Biochemist: The target is a CYTH domain-containing protein from Eubacteriales.

Target sequence: MEIERKFLVKSCPSDIEKYSFISMEQTYISTSPTIRLRRENEKFVLTVKGSGLLSREEFELEITKEQYDNLILKRETPFVVKKRYKIPLYDNLVAELDVYDGELKGLKTVEVEFNTESEANGFVSPSWFGEDVTMDRRYKNTSLSIYGIPK

Starting minibinder: GTYNFSVTSGDNTLELTIESDESDVEYDPEEGEIYTFKDVTLKVIVKDKDGNIIKELEFDKDEKLAKAPFDGFVTEKQIKKLMKILLIILV

The predicted pose of the binder on its target:
Amino acid sequence: MEIERKFLVKSCPSDIEKYSFISMEQTYISTSPTIRLRRENEKFVLTVKGSGLLSREEFELEITKEQYDNLILKRETPFVVKKRYKIPLYDNLVAELDVYDGELKGLKTVEVEFNTESEANGFVSPSWFGEDVTMDRRYKNTSLSIYGIPK
Amino acid sequence: GTYNFSVTSGDNTLELTIESDESDVEYDPEEGEIYTFKDVTLKVIVKDKDGNIIKELEFDKDEKLAKAPFDGFVTEKQIKKLMKILLIILV
Repeated sequence: MEIERKFLVKSCPSDIEKYSFISMEQTYISTSPTIRLRRENEKFVLTVKGSGLLSREEFELEITKEQYDNLILKRETPFVVKKRYKIPLYDNLVAELDVYDGELKGLKTVEVEFNTESEANGFVSPSWFGEDVTMDRRYKNTSLSIYGIPK
Repeated sequence: GTYNFSVTSGDNTLELTIESDESDVEYDPEEGEIYTFKDVTLKVIVKDKDGNIIKELEFDKDEKLAKAPFDGFVTEKQIKKLMKILLIILV
């Protein structure tokens, strides 16, 4: 079970360059059910996600480059390209700041994972977080890949 | 209930058996059968063109692959998409 909240970014931290990042390239070989292929630097990952917005069942499997290359031919969406920075918050929480590129250039989102829905509902976002878009299906990565940045 | 599905790609066939404690099946004119499953157990068998079993796996209801794809409503087309992906990974 993955429990996360998602926000737009009001202001990007000025010291972002002190944090390391993971370069991500992802596409979907199925949007329903959600089946994602992603390259994380030199690691390749297949993910199957259940339904839901705040909480979703999730199956994740590291795959070989050969498997990735074979599966990518079955993609149903354009690629989403982004850099992910991990920024420590209070209470051992971590902000996953995504800076999008390519077709989604200009978009920034931030996600926080929680152990329980109670913790997620009680989260107080830092001032640099913007609008909470957790319940906005247009900001799911499947929707972003197909329809682009919501208007 | 017990539900059986099969897909073939090239020389190999993947057979999927879904066992569910509670299930419902509705028919949609455009989507065909629409399933709702609870507490799914999966049996996956991959056979070559001669019918020899080359892979056999089971996933019980507590495993993520038995949960994530079947959370909510699923159609036969969506199940077969998952099966084709599994066939590529397992072969």

Structural biologist: All the structures and binding effects here are computed predictions, not laboratory measurements.

Biochemist: The first mutant combines D71R and K81Y. The binder's loop residue Asp71 touches target Gly50 and Glu57 and makes a backbone hydrogen bond to Ser51. Its Lys81, in helix 2, meets target Ser30 and forms a salt bridge with Glu76. What is your verdict?

Structural biologist: Unfavourable; predicted binding falls sharply, and no reliable pose emerges. Losing the salt bridge or reversing the loop residue's charge could be responsible, but I can't separate them.

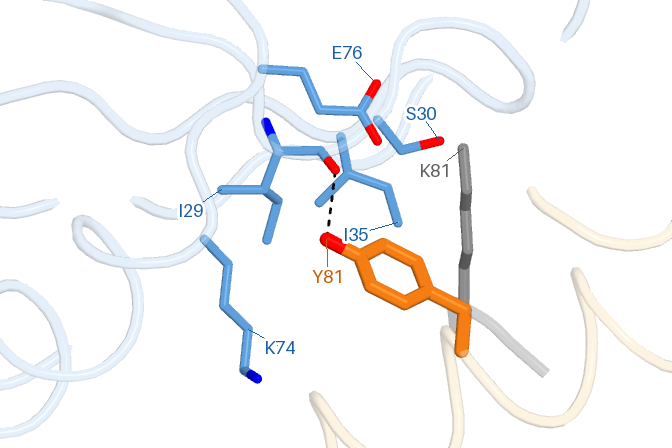
K81Y, with the old side chain gray, the new one orange, and target Ile29, Ser30, Ile35, Lys74 and Glu76 blue. Only one of the repeated predictions is pictured each time, with dashes for its possible hydrogen bonds; the text follows the consensus of the predictions, so the two can differ.

Biochemist: Binder Leu65, in helix 1, rests against target Phe59. Is predicted binding lower or higher with L65A plus K81D, at that same salt bridge?

Structural biologist: Much lower, with no dependable pose. Alanine offers the aromatic ring less surface, and aspartate may repel target Glu76. Either could hurt.

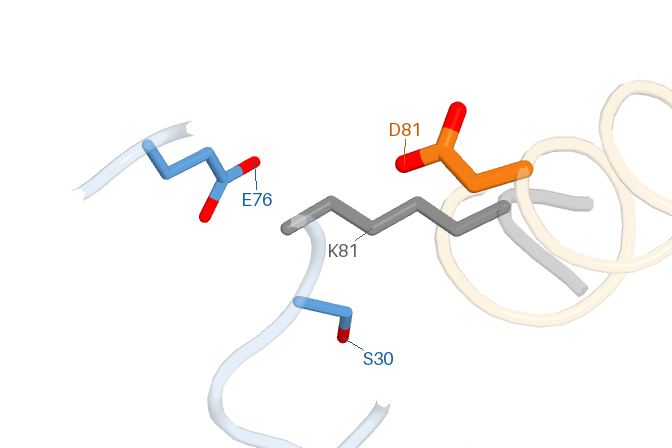
K81D beside target Ser30 and Glu76.

Biochemist: So if I introduce D71F alone, beside target Gly50, Ser51 and Glu57, does predicted binding go down?

Structural biologist: Yes, it drops steeply, and the binder can't be placed with confidence. A bulky, nonpolar ring may fit poorly against this polar patch.

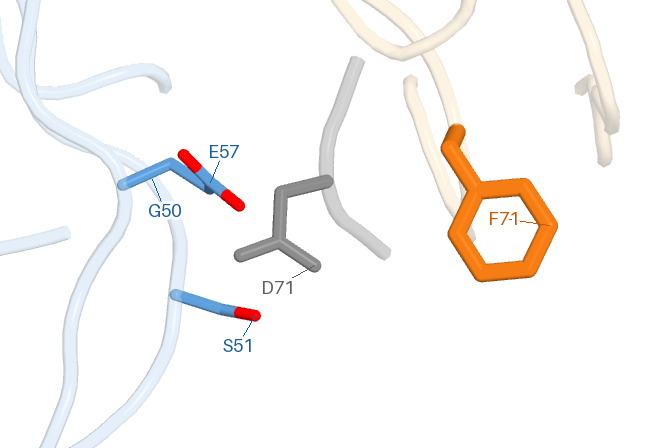
D71F laid onto the earlier design's pose, near target Gly50, Ser51 and Glu57.

Biochemist: Gln78, in binder helix 2, touches target Ser32 and Pro33, hydrogen bonding to the serine's side chain and backbone. Does Q78K outperform the starting design?

Structural biologist: No, it is predicted to underperform badly, with no trustworthy pose. Glutamine's amide both donates and accepts hydrogen bonds, whereas lysine only donates, so the pairing with the serine probably suffers.

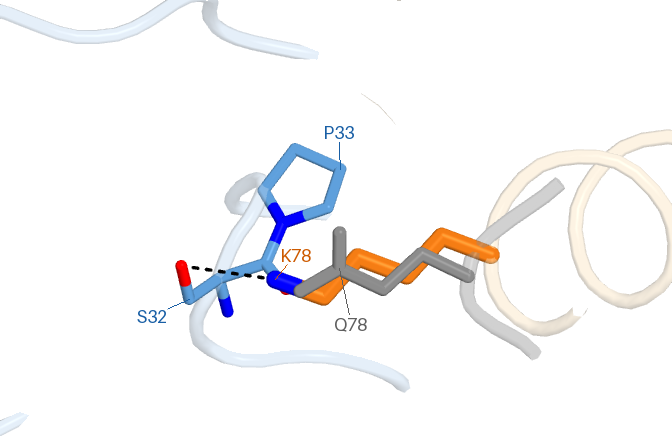
Q78K beside target Ser32 and Pro33.

Biochemist: Lys67, in binder helix 1, lies against target Glu57. What is the net effect of K67V?

Structural biologist: A large loss in predicted binding, leaving the pose uncertain. Valine is short and branches next to the backbone, so it may unsettle the helix or fail to reach the glutamate.

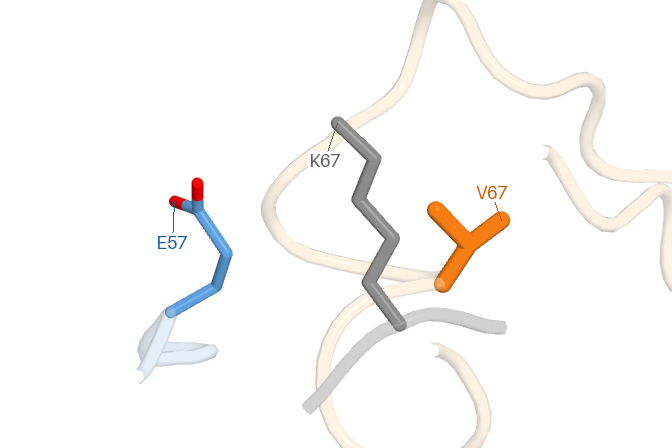
K67V beside target Glu57.

Biochemist: The binder's own Phe59 and Asp62, in helix 1, make no steady contact with the target. How would you judge F59E with D62Q?

Structural biologist: Very favourable; predicted binding rises greatly, and this becomes the working design. Neither new residue makes steady contact either, but the interface shifts. Binder Lys61 gains target Phe59 and Leu61, and binder Pro69 gains Pro33. Meanwhile, binder Lys64 leaves target Glu58 and Phe59, and binder Asp71 leaves Gly50. The benefit seems indirect, perhaps through how helix 1 sits, and I can't credit either swap alone.

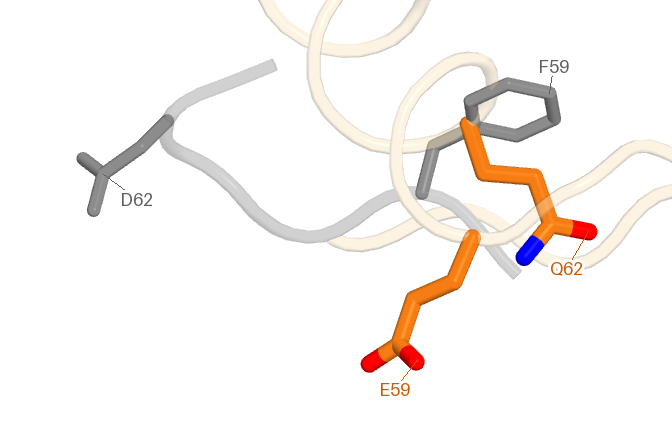
F59E and D62Q, with the old binder laid onto the new pose and no target residue close enough to draw.

Biochemist: Pro69, in binder helix 1, now touches target Pro33 and Val48. Is modelled binding lower or higher after P69M?

Structural biologist: Higher, so P69M joins the working design. Met69 keeps only the Pro33 contact. However, binder Lys61 gains a hydrogen bond to the backbone of target Glu60, binder Lys64 regains target Phe59, and binder Leu65 reaches Val48. Removing proline may relax the helix and help its other residues settle against the target.

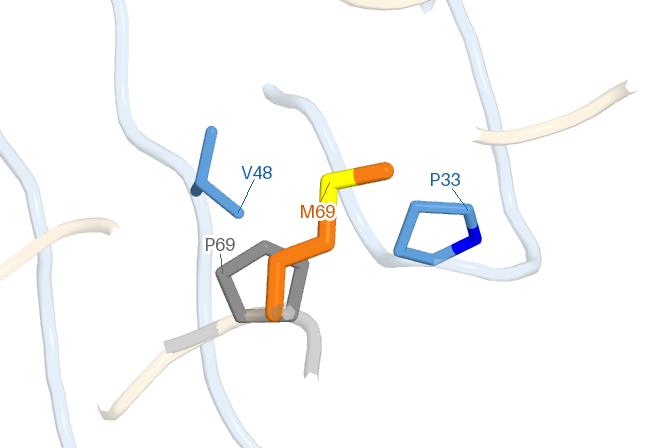
P69M beside target Pro33 and Val48.

Biochemist: Binder Lys61 thus contacts target Phe59, Glu60 and Leu61, while binder Leu65 covers Val48 and Phe59. If I introduce K61L and L65D, does predicted binding fall?

Structural biologist: Yes, a long way, and there is no reliable pose. Leucine's side chain can't hydrogen bond, and aspartate brings a charge to a hydrophobic patch. Both are plausible causes.

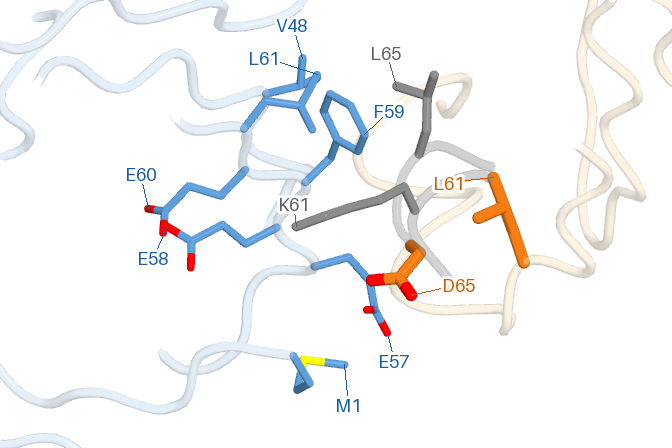
K61L and L65D laid onto the earlier design's pose, near target residues including Val48, Phe59, Glu60 and Leu61.

Biochemist: Take L65Q alone, at that contact with target Val48 and Phe59. Is it fair to say it beats the working design?

Structural biologist: No, it is predicted to do far worse. Gln65 keeps Phe59 but loses Val48. Binder Ile88 and Ile89 gain contacts, but binder Ile85 leaves target Leu71, binder Leu57 leaves target Phe59, and the Lys61 hydrogen bond goes. Even an uncharged polar residue seems unsuitable on this greasy patch.

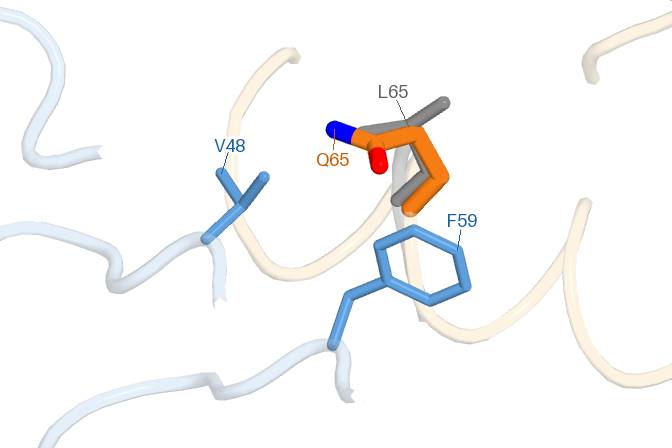
L65Q beside target Val48 and Phe59.

Biochemist: Back at binder Lys67, against target Glu57, what is the net effect of K67R?

Structural biologist: Essentially none on predicted binding, so the working design keeps lysine. Arg67 still touches Glu57, as one might expect of another long, positive side chain. Binder Gln78 loses its packing against target Ser32 at no evident cost.

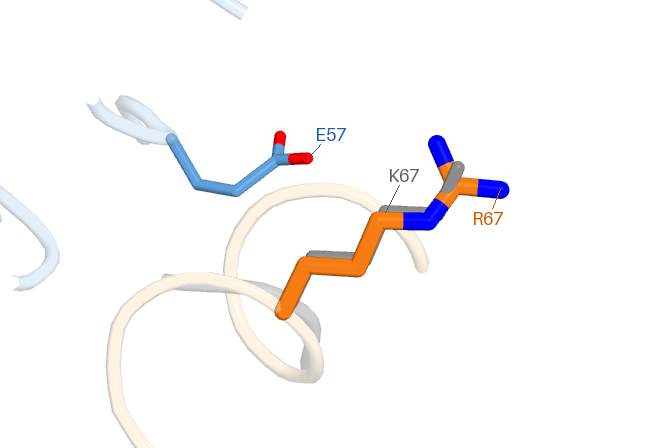
K67R beside target Glu57.

Biochemist: Ala68, in binder helix 1, nestles against target Val48, Glu57 and Glu58. Binder Lys81 meets Ser30 and Glu76, and now also hydrogen bonds to the backbone of target Ile29. What is the verdict on A68M with K81I?

Structural biologist: Strongly unfavourable; predicted binding drops, with no convincing pose. Methionine may crowd alanine's niche, while isoleucine can't replace lysine's polar interactions. Their separate effects are unknown.

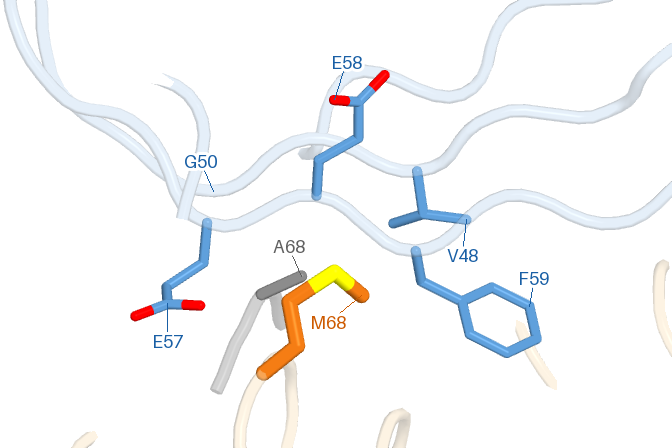
A68M among target Val48, Gly50, Glu57, Glu58 and Phe59.

Biochemist: Leu86, in binder helix 2, only grazes target Phe59. Is computed binding lower or higher if L86Y accompanies K67R, next to target Glu57?

Structural biologist: Far lower. Arg67 keeps Glu57, Tyr86 presses on target Phe59 and Leu61, and binder Ile89 also reaches that leucine. But binder Leu57 and Lys64 lose target Phe59, and binder Lys61 loses its hydrogen bond. Since K67R alone is neutral, tyrosine is the likelier cause, perhaps by displacing helix 1.

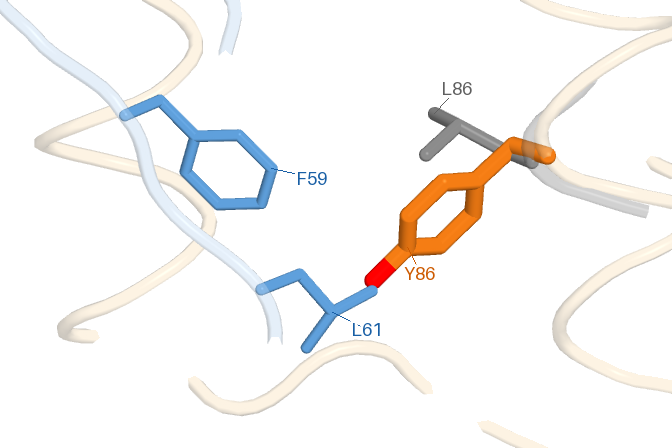
L86Y beside target Phe59 and Leu61.

Biochemist: If I introduce only A68Y, where alanine meets target Val48, Glu57 and Glu58, does predicted binding go down?

Structural biologist: Yes, sharply. Tyr68 touches target Glu57, Glu58 and Phe59, but not Val48. Despite gains in helix 2, binder Leu65 also loses Val48, binder Leu57 loses target Phe59, and the Lys61 hydrogen bond disappears. The ring probably props helix 1 away from the surface.

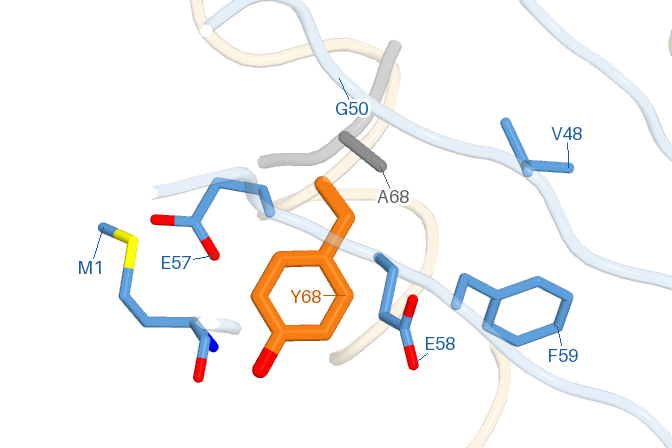
A68Y among target residues including Val48, Glu57, Glu58 and Phe59.

Biochemist: Gly1, in the binder's first strand, has no steady target contact. Does G1Q outperform the working design?

Structural biologist: No, predicted performance is on par, and the swap isn't kept. Gln1 makes no lasting contact either, which probably explains the indifference.

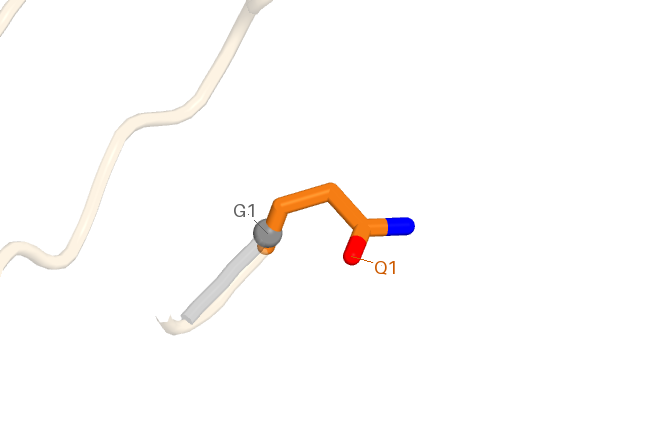
G1Q, with no target residue close enough to draw.

Biochemist: What is the net effect of A68R, replacing the alanine beside target Val48, Glu57 and Glu58?

Structural biologist: A large net loss in predicted binding. Arg68 forms a salt bridge with Glu57 and a hydrogen bond to the Glu58 backbone, while binder Met69 takes over its Val48 contact. Yet binder Lys67 loses Glu57, and the binder's Leu57 contact and Lys61 hydrogen bond vanish again. Matching the charge apparently can't make up for the bulk.

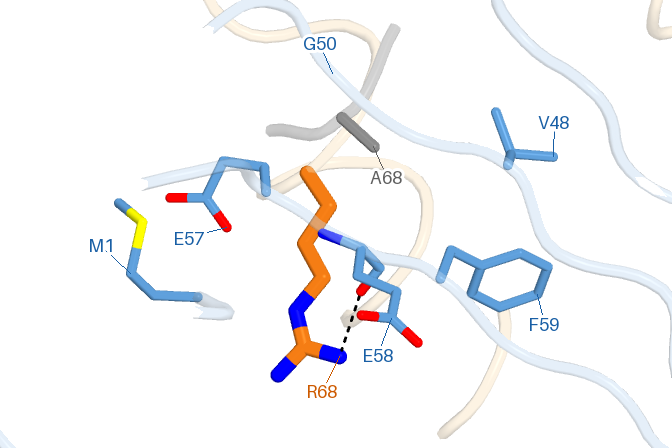
A68R among target residues including Val48, Glu57, Glu58 and Phe59.

Biochemist: How would you rate K67L, at the binder's contact with target Glu57?

Structural biologist: Neutral; predicted binding is flat, and lysine stays. Leu67 still touches Glu57, so positive charge seems dispensable here. Leucine, arginine and lysine all suit helices better than valine, which could explain the pattern, although the valine swap is made on the starting design.

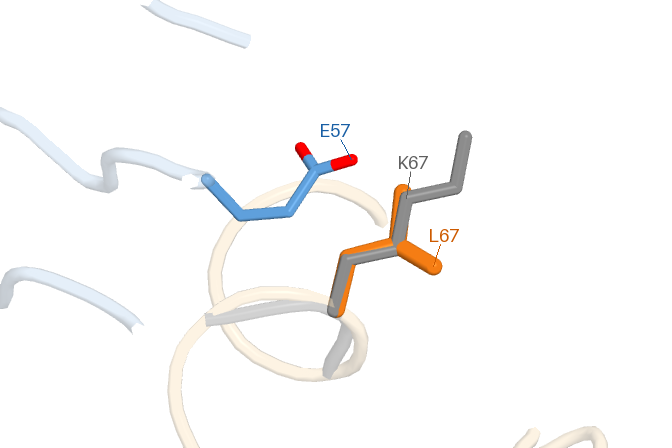
K67L beside target Glu57.

Biochemist: With binder Ala68 against target Val48, Glu57 and Glu58, and binder Gln78 against Ser32 and Pro33, is predicted binding lower or higher after A68S plus Q78F?

Structural biologist: Much lower. Ser68 hydrogen bonds to the backbone of target Glu58 and Phe59 in place of alanine's packing. Phe78 touches target Pro33 and Ile35 but lacks the Ser32 hydrogen bonds. Binder Ile89 gains target Leu61, while binder Leu57, Lys61 and Leu65 all lose interactions. Either swap could be mismatched to its site.

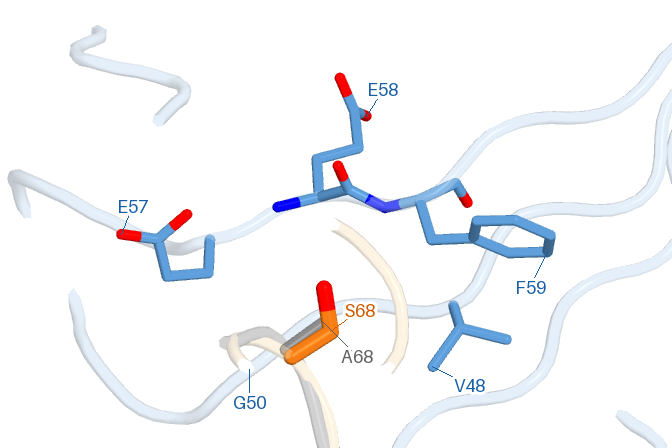
A68S among target Val48, Gly50, Glu57, Glu58 and Phe59.

Biochemist: Ile88, in binder helix 2, leans on target Leu71. If I introduce I88T, does modelled binding drop?

Structural biologist: No, it holds steady, and the working design is unchanged. Thr88 gives up Leu71 and only brushes target Gln67, suggesting that this hydrophobic contact contributes little.

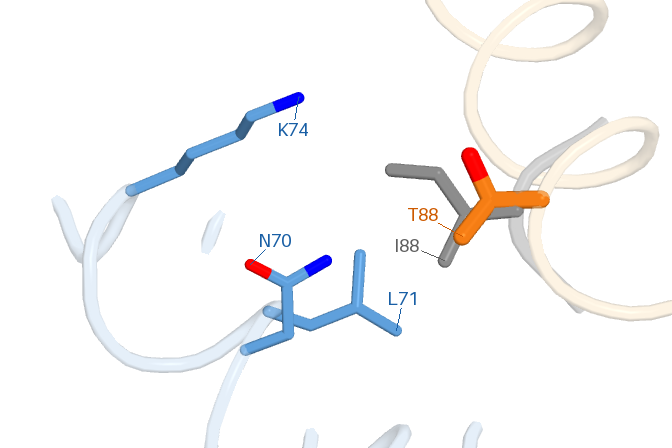
I88T near target Asn70, Leu71 and Lys74.

Biochemist: Which design comes out best overall?

Structural biologist: The one carrying F59E, D62Q and P69M. It is predicted to bind far better than the start, with a confidently modelled interface.

Final sequence: GTYNFSVTSGDNTLELTIESDESDVEYDPEEGEIYTFKDVTLKVIVKDKDGNIIKELEEDKQEKLAKAMFDGFVTEKQIKKLMKILLIILV

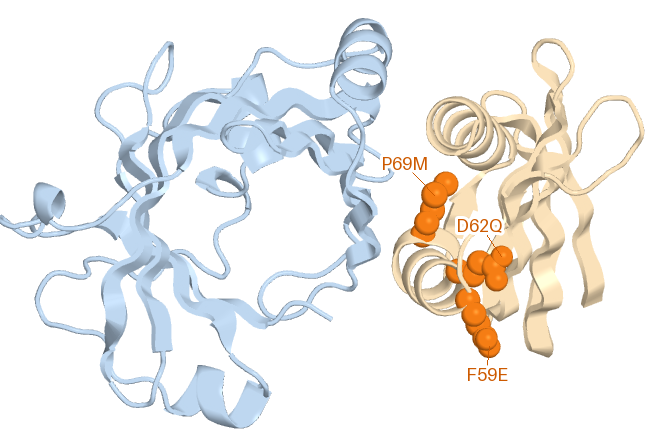
The whole final complex, with the target pale blue, the binder pale orange, and side chains that differ from the start as orange spheres.

Biochemist: So what does this target want from a binder?

Structural biologist: The predictions favour a helix lying close against target Val48 and the stretch from Glu57 to Leu61. On the binder, that means a hydrophobic leucine at 65, a small alanine at 68, and methionine over proline at 69, with the Glu59 and Gln62 pair apparently helping indirectly. Binder Leu57 on target Phe59 and the hydrogen bond from binder Lys61 to target Glu60 look worth preserving, since their loss repeatedly accompanies large predicted drops.

In helix 2, they favour glutamine at 78 to pair with target Ser32, and probably lysine at 81 for target Glu76, though that position is never changed alone. Binder Ile85 and Ile89 cover the hydrophobic surface around target Leu71 but remain untested. Position 88 tolerates threonine, and 67 in helix 1 accepts arginine or leucine.

They argue against polar residues at 65, bulk at 68, valine at 67, phenylalanine at 71, lysine at 78 and probably tyrosine at 86. Above all, they disfavour new contacts that come at the expense of helix 1's close fit.